# Side-chain edits in a minibinder against a hydrogenase maturation protease

The helical site on this hydrogenase maturation protease from Desulfovibrionaceae poses a mixed chemical problem. Leucines and methionines, which are favorable to bury, lie close to acidic side chains, which are costly to take out of water. A 63-residue minibinder had to accommodate both.

Target sequence: MSMQNVLILGVGNILLTDEGFGVRAVEYLEAHYRWPDNVTLMDGGTNGLMLMSNLMDCDFLVVLDVVLGPKEPGTIYRLEGENLRQSLSFRDSMHQTDLLDTLVTCELAGHRPNAVVFGIQPYDYKSMEIELTPELQAKLPEFCEKVVAELARQDICAEKI

Starting binder: MRPMNYPDLYRLYGMSDDDFADYFERERGVEYKDAADRAARVAKIKGNIRMLLDAYEEELRRQ

Predicted structure:
């Protein structure tokens, strides 16, 4: 079995309350787990060359984001394949469009990683607040445990601190 | 970094913006919301290509 490079990418705008959840989830995963050397955790607001370099080097991409699905706030979604494209195609979100355009660039350069999105339905994503709603903040441990479990199914095991 | 198809990247970057946008709509299934979106998406993707090419050219100078 190949040792695949993994990128865990948190996207979103931390200035808009729950829209920052993906970035907060990456911070949580970095703070509460020790990761093997083939896993990189990254804030999607990182320098574009650094993001593209990491996307070109990864075999498996895990995107952490908010998703406006049909269910209640706080619902955790796992999206891949055609559902992933639908989740990333929100034309009114500059962060999602930017990621899609960056992935297109990587494909033109010769690489398309396998991808999954772990998303969560926000409670408030329009207010200008730096912190998550208390409800979404309380969801961080469960959300991150699902991410860790998914990676464990791929034989990528994080060690809880 | 994985090996990249630099000849194709140079070719794509050298296209006019209109040809580039038409290529993406036709070959990659890109859908544009309006003319402003079209221009912004082309600028973003070509900017990304330029960043990759700049990094490659810098690496060649160090060799």

Every structure and change in binding described here was computed, and none was measured. Each mutant was made from the best design so far, called the baseline, and compared with it.

1. Met1Gln, Asp8Asn and Lys44Arg together were predicted to improve binding greatly. In helix 3, Lys44 had formed a salt bridge with target Asp98. Arginine, whose broad guanidinium group can span neighboring carboxylates, paired with both Asp98 and Asp101 and hydrogen-bonded to target Thr97. In helix 1, Asn8 gained a hydrogen bond to the backbone of target Leu108, while position 1 still only grazed target Asp57. No edit could be credited alone, and all three entered the baseline.

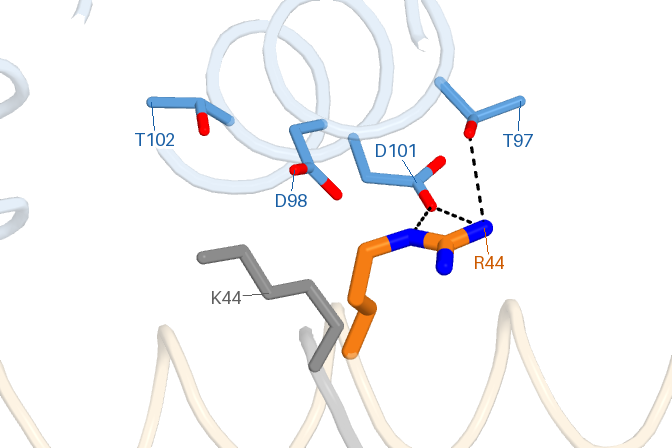
Lys44Arg, with the old side chain in gray, the new one in orange, and target Thr97, Asp98, Asp101 and Thr102 in blue. In every panel, a dashed line is a polar contact in that particular model; the discussion ignores those that don't recur across predictions.

2. Arg44Met came out behind in the prediction. Methionine still lay against target Asp98 and Asp101 but could not form salt bridges, which suggests that covering these carboxylates calls for a compensating charge. Arg44 stayed.

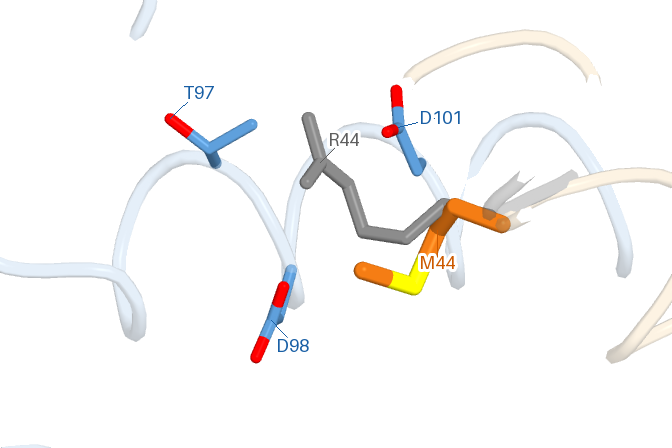
Arg44Met beside target Thr97, Asp98 and Asp101.

3. Leu9Met was computed to be strongly unfavorable. From helix 1, leucine had rested on target Leu108 and Ala109, whereas methionine kept only the Ala109 contact. Both are hydrophobic, so leucine's branched shape probably made the difference, and it was retained.

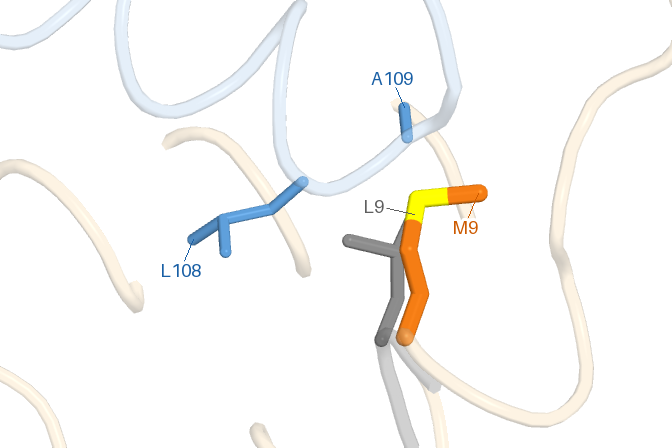
Leu9Met with target Leu108 and Ala109.

4. The mutant combining Arg2Ile, Leu9Ser and Phe24Arg was far inferior by the score and was set aside. It removed Arg2's charge from beside target Asp59 and put polar groups where Leu9 and Phe24 had covered target Leu108. The binder could not be placed reliably, so its new contacts and each edit's share of the loss were unknown.

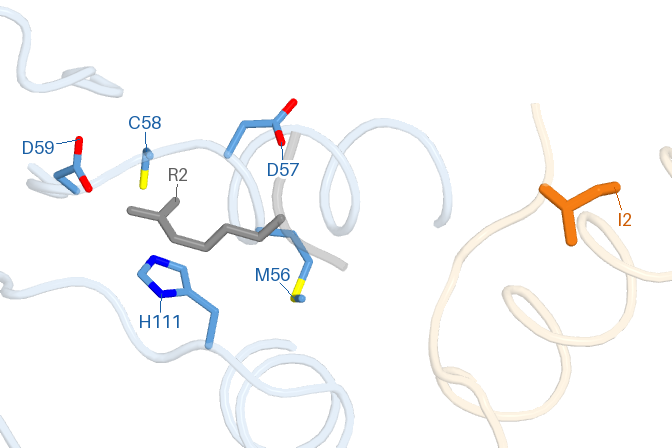
Arg2Ile, with the mutant laid onto the baseline's pose, near target Met56, Asp57, Asp59 and His111.

5. Met4Tyr was predicted to stabilize the complex and was carried forward. This residue in the N-terminal loop leaned on target Met56 both before and after. A flat ring may offer methionine a broader, firmer surface, although no new contact accounted for the gain.

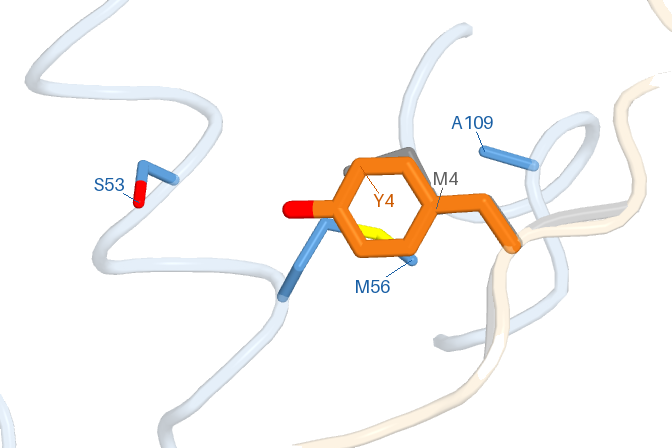
Met4Tyr near target Ser53, Met56 and Ala109.

6. Arg2Thr was predicted to impair binding severely. From the N-terminal loop, arginine had formed a salt bridge with target Asp59 and hydrogen bonds to His111 and the backbone of Met56 and Asp57. The short, neutral threonine merely brushed target Gly110, apparently lacking the reach and charge for that network. The baseline was unchanged.

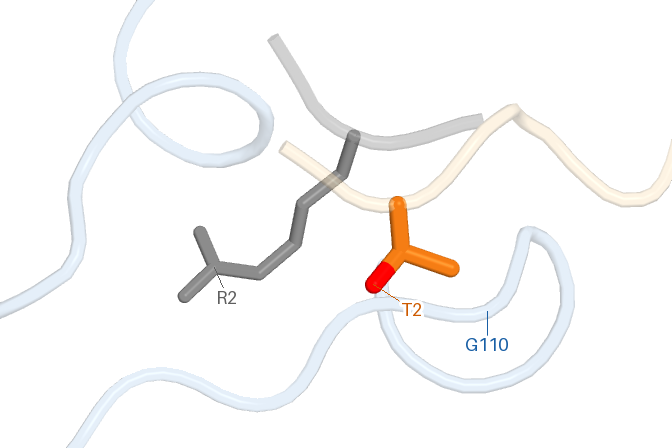
Arg2Thr beside target Gly110, with the old binder laid onto the new pose.

7. Arg2Val came out far behind in the prediction and was dropped. Valine made only glancing contact with target Met56 and Gly110. Since a small polar residue and a small nonpolar one fared alike, the loss of arginine's interactions was the likely cause.

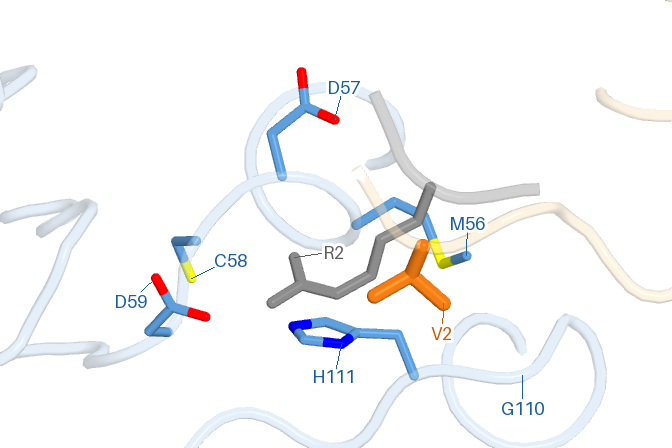
Arg2Val among target Met56, Asp57, Asp59, Gly110 and His111.

8. Arg41Lys was computed to be unfavorable. In helix 3, arginine had lain against target Asp101 in a salt bridge, but lysine found no lasting partner. Positive charge alone seemed insufficient, perhaps because lysine is shorter and lacks the planar group that matches a carboxylate. Arg41 remained.

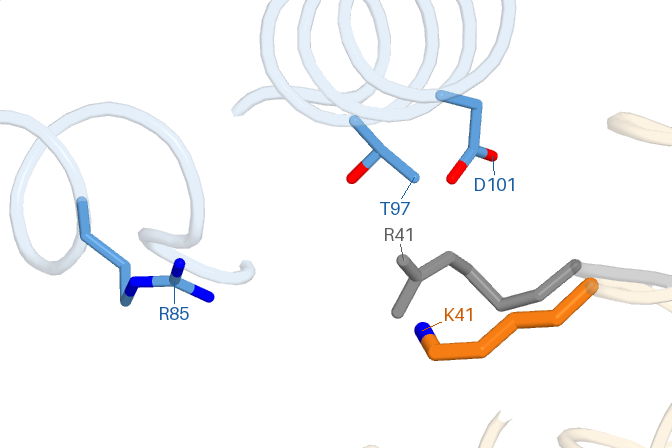
Arg41Lys with target Arg85, Thr97 and Asp101.

9. Val30Ala, Arg41Met and Arg44Lys were together predicted to destabilize the complex greatly, and none was kept. The loop residue Val30 had only skimmed target Arg85, so replacing the arginines facing target Asp98 and Asp101 was the more plausible cause. No dependable model of the complex emerged to confirm this.

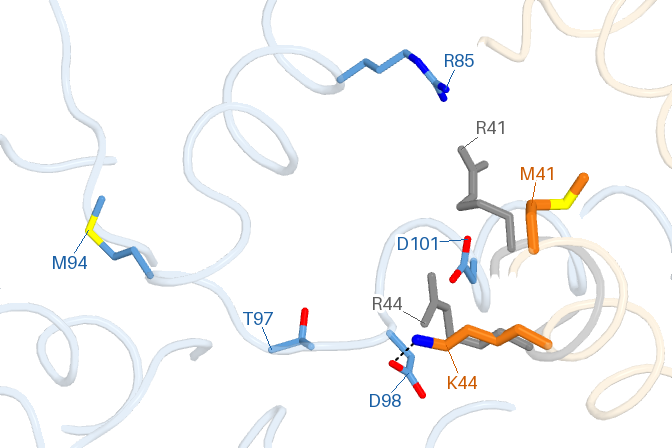
Arg44Lys and Arg41Met near target Arg85, Thr97, Asp98 and Asp101.

10. Leu12Trp was far inferior by the score, so leucine stayed. Tryptophan preserved this helix 1 position's contact with target Leu108, but binder Asn8 lost its hydrogen bond to that residue's backbone, and binder Met51 came away from target Met52. The bulky indole may have pushed the binder out of its close fit.

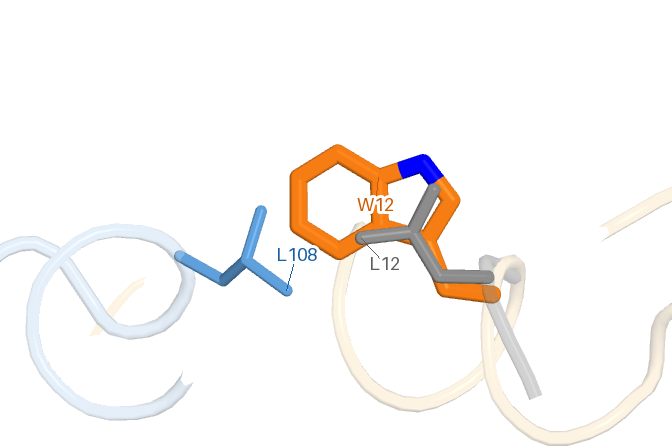
Leu12Trp beside target Leu108.

11. Leu52Val was predicted to impair binding and was not adopted. Like leucine, valine touched target Met52, but its helix 3 neighbors Asn48 and Met51 no longer did. A shorter, beta-branched side chain, also less suited to a helix, probably disturbed the packing around that methionine.

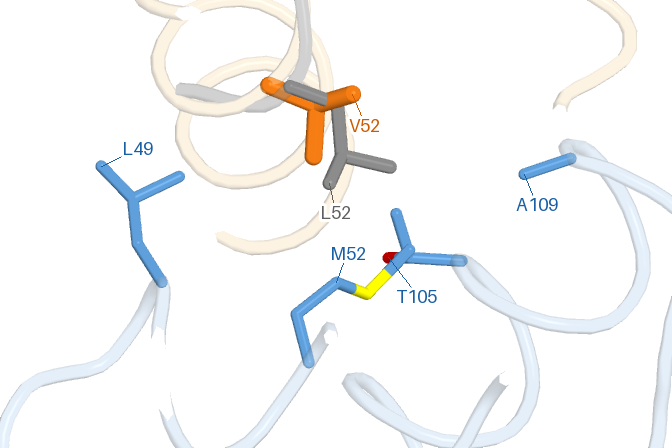
Leu52Val with target Leu49, Met52, Thr105 and Ala109.

12. Glu31Arg left predicted binding about the same. This loop glutamate had paired with target Arg91 in the starting design, but it had no persistent contact in the baseline, and arginine made none either. That may explain why reversing the charge mattered so little. Glu31 was kept.

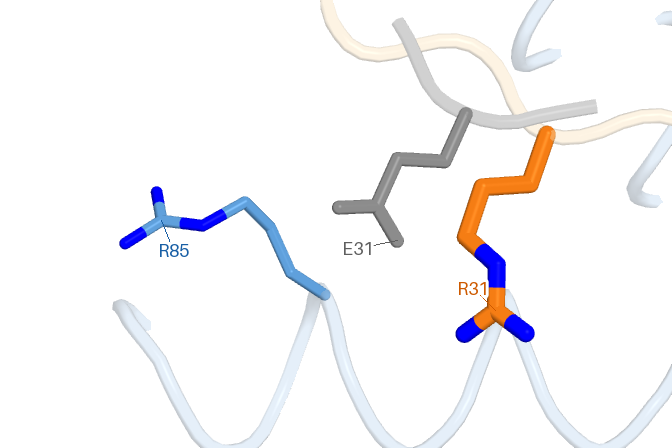
Glu31Arg near target Arg85.

13. Combining Leu9His, Glu31Leu and Arg41Ala was computed to be highly unfavorable, and the baseline stood. The edits put a polar ring where Leu9 had met target Leu108 and Ala109, and removed Arg41's charge from beside target Asp101. Either could have been costly, but the binder's placement was too uncertain to tell.

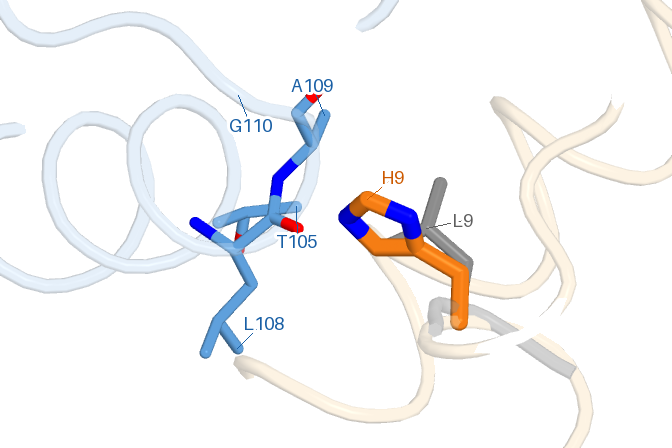
Leu9His, with the mutant laid onto the baseline's pose, near target Thr105, Leu108, Ala109 and Gly110.

14. Asn5Asp came out about level in the prediction and was not carried forward. Both residues sat against target Ala109 and hydrogen-bonded to it backbone to backbone. Because that bond uses main-chain atoms, this loop position could presumably accept a similarly shaped side chain.

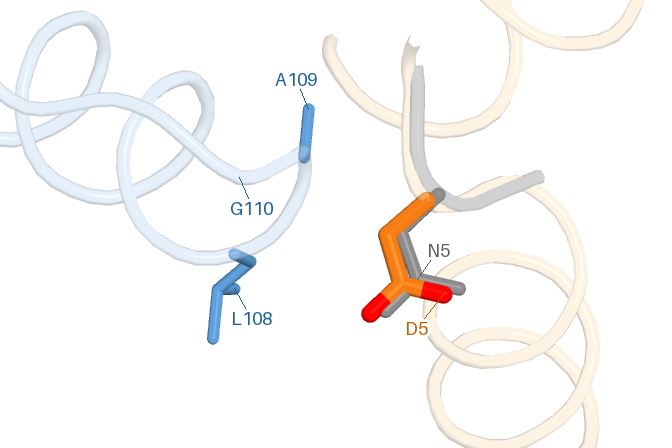
Asn5Asp with target Leu108, Ala109 and Gly110.

15. With Asn5Ile, Arg41Leu and Arg44His, the mutant fell far behind in the prediction and was discarded. No trustworthy binding geometry was found. Neither leucine nor a mostly neutral histidine would be expected to replace the salt bridges to target Asp98 and Asp101, though Ile5 may also have contributed.

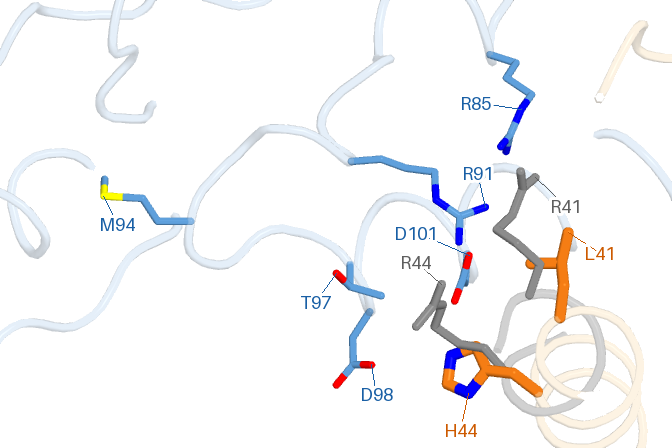
Arg44His and Arg41Leu near target Met94, Thr97, Asp98 and Asp101.

16. Tyr4Ile was predicted to destabilize the complex. Where tyrosine had rested on target Met56, isoleucine scarcely reached Met56 or Ala109. This fit the idea that position 4 benefits from reach and a broad face, and Tyr4 stayed.

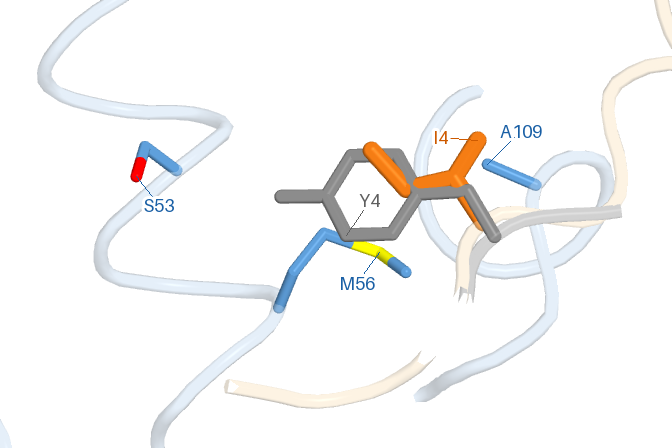
Tyr4Ile near target Ser53, Met56 and Ala109.

17. Phe24Leu was superior by the score and joined the baseline. In helix 2, phenylalanine had pressed on target Val104 and Leu108, which leucine only grazed. However, binder Phe20, Tyr23 and Arg28 now closed onto Leu108, while Asn5 lost its packing against target Ala109. Removing the ring probably let the rest of helix 2 settle closer.

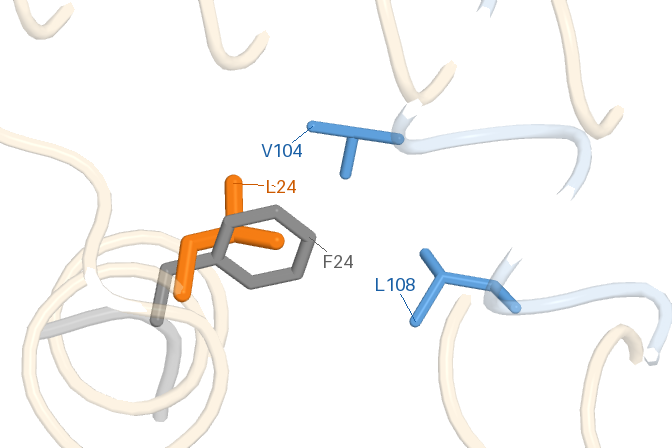
Phe24Leu with target Val104 and Leu108.

The best design overall carried Met1Gln, Met4Tyr, Asp8Asn, Phe24Leu and Lys44Arg. It came out far ahead of the start in the prediction, with a confidently modelled interface.

Final binder: QRPYNYPNLYRLYGMSDDDFADYLERERGVEYKDAADRAARVARIKGNIRMLLDAYEEELRRQ

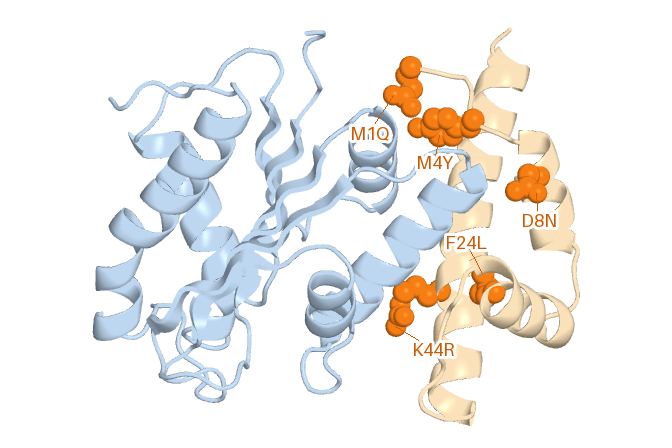
The final complex, with the target in pale blue, the binder in pale orange and the side chains that differ from the start as orange spheres.

Against this target, the predictions favor arginines at binder positions 41 and 44, facing target Asp98 and Asp101. They also favor arginine over short neutral residues at position 2, although its contacts around target Asp59 were not among those of the final model.

Around target Leu108, they favor closely fitted leucines at binder positions 9 and 12, with another at 24 that appears to leave room for its neighbors. Asn8 supplies a hydrogen bond there, though its benefit was never isolated. Target Met56 is best matched by tyrosine at binder position 4, and target Met52 by leucine at position 52, alongside Asn48 and Met51. The changes to avoid are removing the arginines that face acidic residues, adding bulk at position 12, shortening position 4 or 52, and assuming that any hydrophobic residue can replace Leu9.